# Mutating a minibinder against the myosin-VIIb MyTH4 domain

A helical phenylalanine marked this site on the MyTH4 domain of human unconventional myosin-VIIb, offering a nonpolar surface among strands, loops and charged side chains. A 93-residue minibinder was mutated against that site. All structures and changes in binding described here came from computation, and none was observed in an experiment.

Target sequence: EAAEQNVSRICHKIYFPNDTSEMLEVVANTRVRDVCDSIATRLQLASWEGCSLFIKISDKVISQKEGDFFFDSLREVSDWVKKNKPQKEGAPVTLPYQVYFMRKLWL

Starting binder: NRTAVAMADLANALVEERLSKRRIRRAADDVEREMRSGSGAEFFAGEGGAEDAREMRRLLREIRRLLRRPLDDVRLDLHDIYLDIVDIMYRNQ

Predicted complex (target, then binder):
Amino acid sequence: EAAEQNVSRICHKIYFPNDTSEMLEVVANTRVRDVCDSIATRLQLASWEGCSLFIKISDKVISQKEGDFFFDSLREVSDWVKKNKPQKEGAPVTLPYQVYFMRKLWL
Amino acid sequence: NRTAVAMADLANALVEERLSKRRIRRAADDVEREMRSGSGAEFFAGEGGAEDAREMRRLLREIRRLLRRPLDDVRLDLHDIYLDIVDIMYRNQ
């Protein structure tokens, strides 16, 4: 009951190849596979076989491993962006990266 | 725990696609209020909790400083704070 009323859930936007997106609930120890499971459930897919999460930064796309912690990957990306500053613009109020759920590269 | 809820709300406000200074400021104020209550004492009661509470207070001050600037200029800085809050919540769950 306290957990239900005291929702301490963090959400993150996950994009799809057709440019739609969903806000998914995550916790600090959420793994990539947990996100994929949630997506499959949300989209009523039987499974997410052949798919995974990817992080898009500027013109690069980096796959995430199913066992990796979701937030560890985001921290690495944030650190990389701060150091390399691939986006000099301050105009967009958007994140410097996007998380995509999509099919793996060997389509 | 009310402090955990307030911190999650602040984190969610910081990662929104379209940021709102009003929402972020209100969420930051809620975190500060709950941290001064018994829920805050409970949330940060564990080993290392005092250090984490000090860090959270520092983050709240930084948020307020950053909100004085155009959001376009501070988006990445606010996102870093979002990640730091996630780490603090993880260490104190």
């Amino acid at each position: 009951e306290a957990a239900e009323q005291n929702v301490s859930r963090i959400c993150h936007k996950i994009y799809f190849p057709n440019d739609t997106s969903e806000m998914l609930e995550v916790v600090a120890n959420t793994r990539v596979r947990d996100v994929c499971d949630s997506i499959a459930t949300r989209l009523q897919l039987a499974s997410w076989e052949g798919c995974s999460l990817f992080i898009k930064i500027s013109d690069k796309v980096i796959s995430q491993k199913e066992g990796d912690f979701f937030f560890d990957s985001l921290r690495e990306v944030s650190d990389w962006v701060k150091k390399n500053k691939p986006q000099k613009e301050g105009a967009p109020v958007t994140l410097p990266y996007q998380v995509y759920f999509m099919r793996k590269l060997w389509l | 725990n009310r402090t955990a809820v307030a911190m999650a709300d602040l984190a969610n406000a910081l990662v929104e696609e379209r940021l709102s200074k009003r929402r972020i400021r209100r969420a930051a104020d809620d975190v500060e209020r709950e941290m001064r209550s018994g829920s805050g004492a409970e949330f940060f009661a564990g080993e290392g909790g005092a250090e984490d509470a000090r860090e959270m207070r520092r983050l709240l001050r930084e948020i307020r400083r950053l909100l004085r600037r155009p959001l376009d200029d501070v988006r990445l800085d606010l996102h870093d704070i979002y990640l730091d809050i996630v780490d603090i919540m993880y260490r104190n769950q």

At the start, binder helix 5 laid Y82 and V86 against that phenylalanine, target F71, while its D84 and D87 formed salt bridges with target R75. On binder helix 1, N12 hydrogen-bonded to the backbone of target R9 and C11. Each mutant was made from, and compared with, the best binder so far, called the working design. Residues belong to the binder unless marked as the target's.

1. The first mutant combined V5I in helix 1 with L76V and Y90R in helix 5. V5 had touched target V7, L76 target V81, K82 and P96, and Y90 target A28 and N29. The bottom line was poorer predicted binding. The binder shifted: I5 met target N6, V76 met target P92 and L95, and R90 paired with target D72. No single mutation could be blamed, and the starting design stayed.

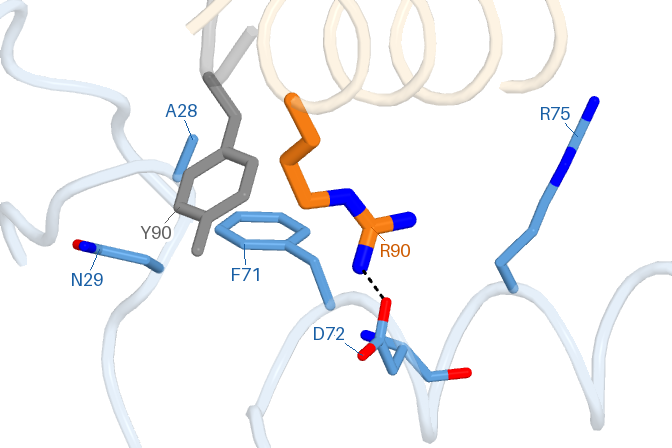
Y90R near target A28, N29, F71, D72 and R75, with the old side chain gray, the new one orange and target residues blue. Throughout, dashed lines are the polar contacts of just the one model drawn; only those that persist from model to model count as bonds in the text.

2. L71Y replaced a helix 5 leucine that only grazed target V93. As a variant of the working design, it was a stronger predicted binder and was carried forward. The tyrosine rested on target P92 and V93, and binder L19 gained a backbone hydrogen bond with that valine. The larger ring probably reached a loop surface that leucine could not cover.

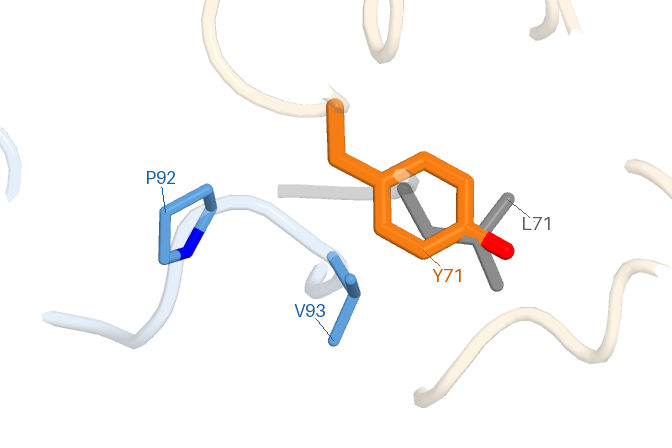
L71Y beside target P92 and V93.

3. Y90R, now alone, removed the ring lying against target A28 and N29. In terms of predicted binding, it was a step backward and was dropped. Arginine kept both contacts and added a salt bridge to target D72, but binder L19 lost its backbone bond. In this setting, the new charge pair apparently did not repay what was lost.

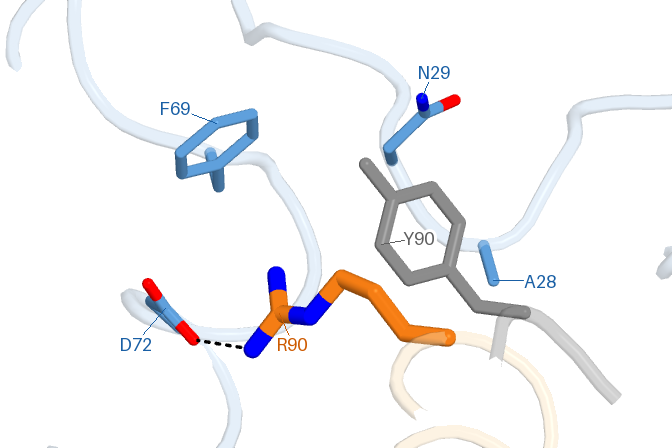
Y90R with target A28, N29, F69 and D72.

4. D77E, Y82M and Y90R changed helix 5 together. D77 had brushed target K82, Y82 had covered target I10, H12 and F71, and Y90 had touched target A28 and N29. This mutant's modelled binding outperformed the working design, and all three mutations were kept. E77 made no lasting contact, and M82 settled on target F71. R90 bonded to the backbone of target A28, touched target N29 and F69, and paired with target D72. Since Y90R alone had lost ground, one or both companions mattered; perhaps flexible methionine let the helix seat better.

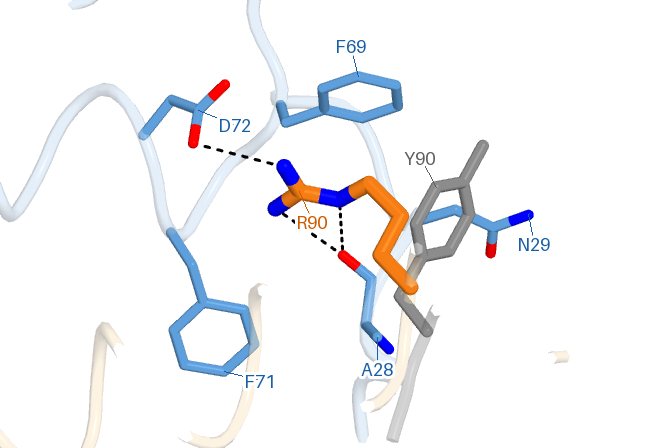
Y90R among target A28, N29, F69, F71 and D72.

5. N12F replaced the helix 1 asparagine that bonded to the backbone of target R9 and C11 and touched target I10. The verdict was poorer predicted binding, so N12 stayed. Phenylalanine lay against target C11 and M23, but its ring cannot make an amide's hydrogen bonds, which probably left the target backbone unsatisfied.

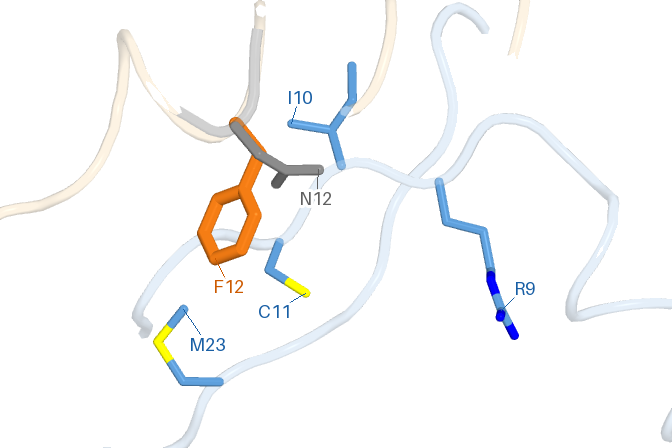
N12F beside target R9, I10, C11 and M23.

6. V15L in helix 1 came with D72E in helix 5. V15 had only skimmed target I10, C11, H12, L95 and Y97, while D72 had touched target P92. The mutant was predicted to be a slightly stronger binder and became the working design. L15 rested on target H12, whereas E72 scarcely reached target A91. Leucine's extra carbon may have filled a small gap, though neither mutation was tested alone.

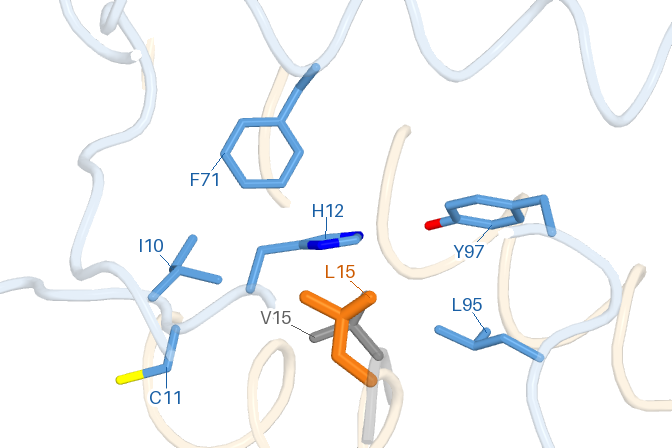
V15L among target I10, C11, H12, F71, L95 and Y97.

7. A11Y, L15R and Y71L altered residues touching target I10, H12 and V93, respectively. For predicted binding, this was a large step backward. Y11 and R15 both hydrogen-bonded to target H12, while L71 hardly reached target V93. Undoing the earlier tyrosine gain probably contributed, as may crowding bulk and charge beside the target strand.

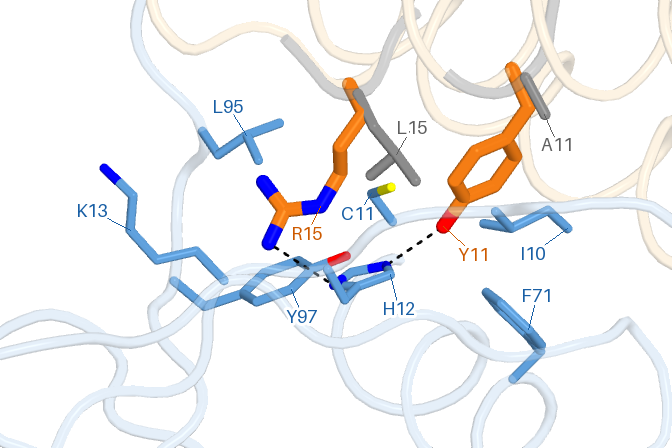
L15R and A11Y with target I10, C11, H12, K13, F71, L95 and Y97.

8. M56L changed a helix 4 residue with no stable target contact. Its computed binding paralleled the working design, which stayed as it was. Leucine was likewise out of contact. Binder R90 lost its hydrogen bond and salt bridge in this model without evident cost, a warning against reading too much into one contact.

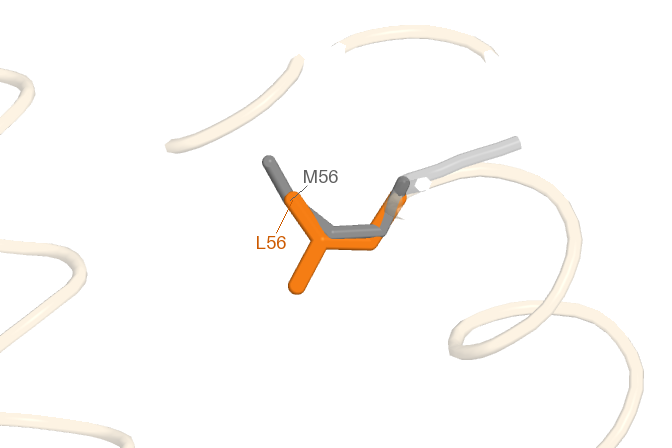
M56L, with no target residue near enough to draw.

9. L15F enlarged the helix 1 side chain resting on target H12. The bottom line was far poorer predicted binding. The ring reached target C11, H12 and L74, and the binder's N-terminus made new contacts. Touching more did not mean fitting better: a rigid ring was probably too bulky for this space.

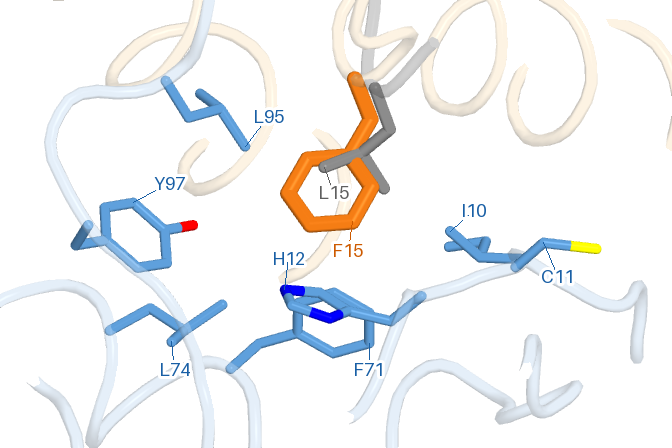
L15F among target I10, C11, H12, F71, L74, L95 and Y97.

10. A8Y replaced a small helix 1 residue lying against target S8. As a variant of the working design, it was a weaker predicted binder. Tyrosine spread over target V7 through I10 and V27, and bonded to the backbone of target A28. These added contacts did not explain the loss, although the ring may have been costly to accommodate.

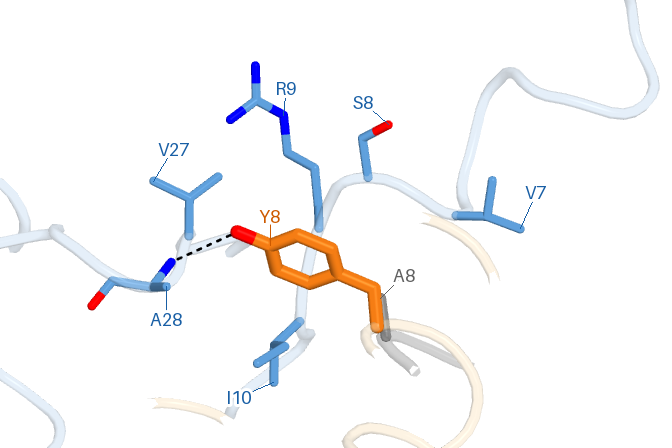
A8Y with target V7, S8, R9, I10, V27 and A28.

11. V5K accompanied R90V. V5 had grazed target S8, while R90 had engaged target A28, N29, F69 and D72. In terms of modelled binding, the pair was a setback. K5 made a backbone hydrogen bond to target S8, and V90 retained only target A28 and N29. Losing reach and positive charge at position 90 was a plausible cause, but V5K could have contributed.

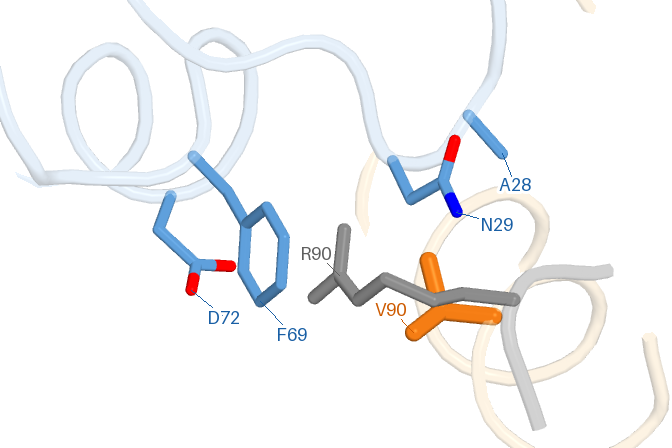
R90V beside target A28, N29, F69 and D72.

12. V86M lengthened a helix 5 residue seated on target A28 and F71. In predicted binding, this mutant underperformed the working design. Methionine kept both partners and added target I10, but binder A11 lost its contact with that isoleucine. The longer chain may have intruded on its neighbor's space.

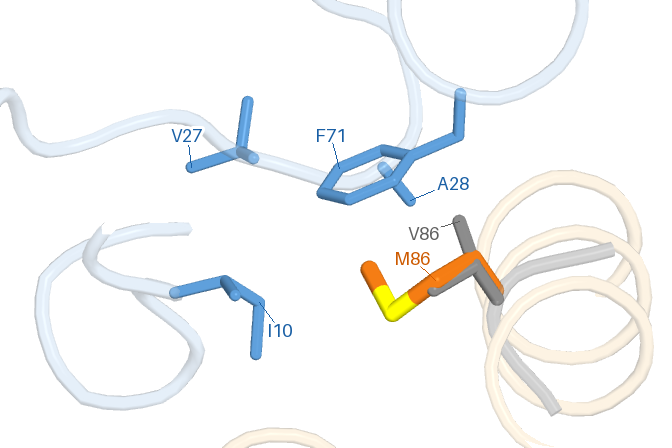
V86M with target I10, V27, A28 and F71.

13. N1V, V5S and R90K came together. N1 and V5 had brushed target N6 and S8, respectively, and R90 had bonded to target A28 and D72. The net result was unchanged predicted binding, and none was kept. V1 met target E4, and S5 bonded to the backbone of target V7. K90 lost the bond to target A28 but preserved the salt bridge, suggesting that another long, positive side chain could serve.

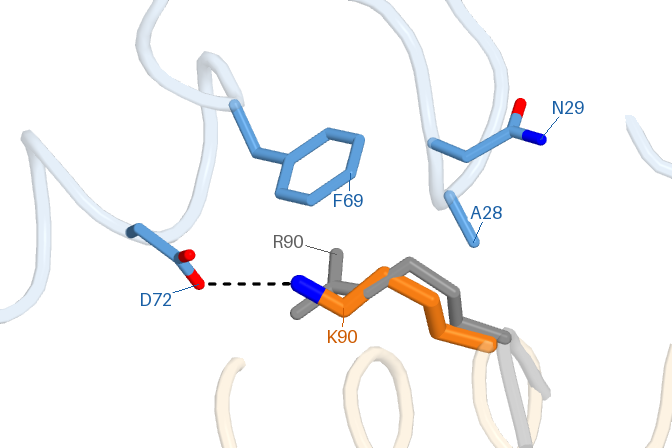
R90K beside target A28, N29, F69 and D72.

14. V5L, N12M and R75L spanned both contact helices. V5 had skimmed target S8, N12 had bonded to the backbone of target R9 and C11, and binder R75 to that of target V93. The mutant was a weaker predicted binder than the working design. L5 made a backbone bond to target S8, while M12 and L75 kept their packing but lost those hydrogen bonds. Given N12F, the missing asparagine was a likely contributor.

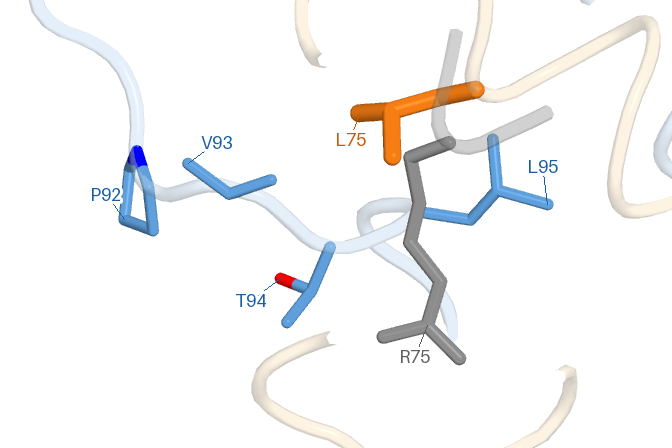
Binder R75L against target P92, V93, T94 and L95.

15. L19P changed a loop residue leaning on target V93. For computed binding, it was neither a gain nor a loss, and L19 stayed. Proline touched the same valine, so either nonpolar side chain seemed sufficient.

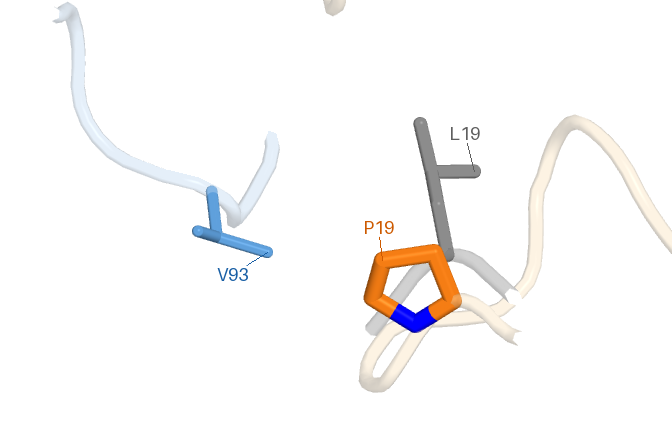
L19P beside target V93.

16. L15M was paired with E55Y in helix 4. L15 had rested on target H12, and E55 had lacked a regular target partner. The mutant's predicted binding fell short of the working design. M15 reached target I10, H12 and F71, while Y55 remained out of contact. That made methionine the likelier cause, perhaps because it fitted less snugly than branched leucine.

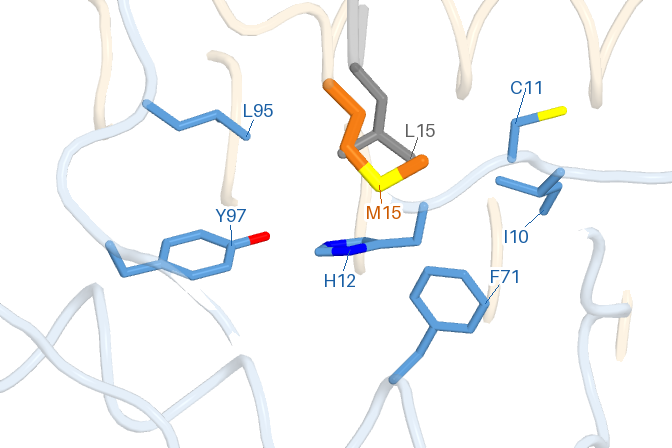
L15M among target I10, C11, H12, F71, L95 and Y97.

17. V86F put a ring where valine had met target A28 and F71. The bottom line was much poorer predicted binding. F86 touched target I10 and F71 but left target A28, and binder A8 and A11 lost their contacts. Together with V86M, this suggested a tight space where added bulk disturbed helix 1.

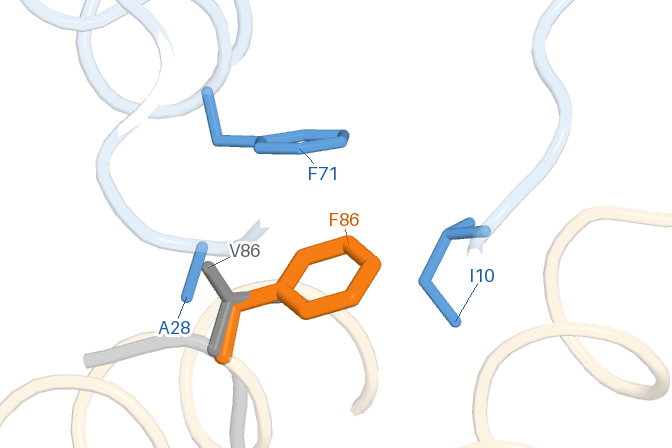
V86F with target I10, A28 and F71.

18. R23K changed a helix 2 residue that had no persistent target contact. The mutant was predicted to be an equally effective binder and was not adopted. Lysine also stayed clear of the target and kept the positive charge, which probably explained the tie.

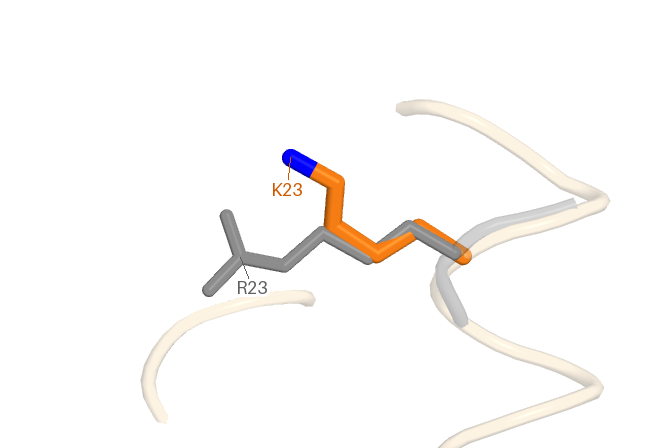
R23K, with no target residue close enough to show.

19. E17F and L19M in a loop joined R75I in helix 5. E17 had paired with target K13, L19 had touched target V93, and binder R75 had bonded to that valine's backbone. In terms of predicted binding, the set neither gained nor lost, and was not kept. F17 met target T94, M19 lost contact, and I75 lay on target T94 and L95. The lost polar bonds were apparently dispensable or offset by new packing.

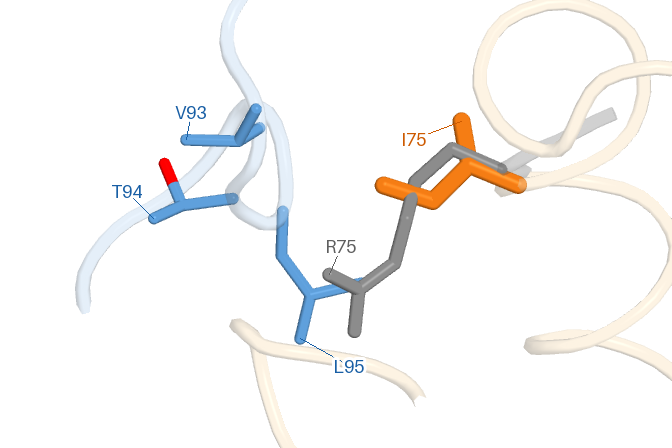
Binder R75I against target V93, T94 and L95.

The best design overall was mutant 6, carrying V15L, L71Y, D72E, D77E, Y82M and Y90R. Its predicted binding was far better than the starting design's, and its interface was modelled with confidence.

Final binder: NRTAVAMADLANALLEERLSKRRIRRAADDVEREMRSGSGAEFFAGEGGAEDAREMRRLLREIRRLLRRPYEDVRLELHDIMLDIVDIMRRNQ

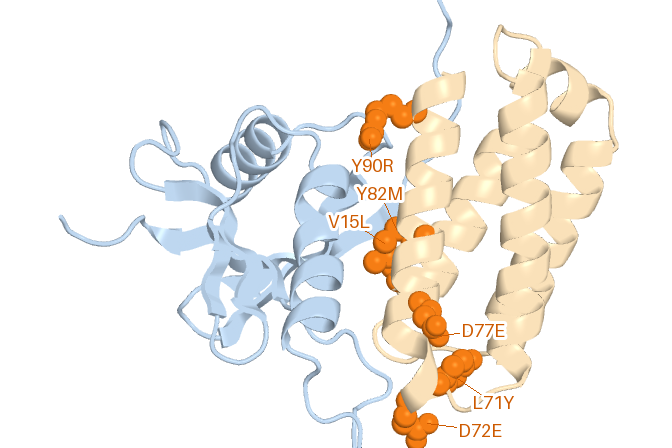
The final complex, with the target pale blue, the binder pale orange and side chains that differ from the start as orange spheres.

The predictions favored a binder that covered target F71 with moderately sized nonpolar side chains: M82, L83 and a compact V86. Around them, D84 and D87 paired with target R75, H79 bonded to target Y97, and D80 to target S78, although these four and L83 were never varied. Tyrosine at position 71, against target V93, was the only gain isolated by a single mutation. A long, positive residue at position 90 suited target D72, but was favored only alongside M82 and E77.

Along helix 1, the predictions favored a small residue at position 8, asparagine at 12 to bond with the target backbone, and leucine at 15 against target H12. They argued against nonpolar replacements at 12, aromatic rings at 8, 15 or 86, and even methionine at 86. At these positions, side chains that touched more of the target repeatedly gave weaker predicted binding.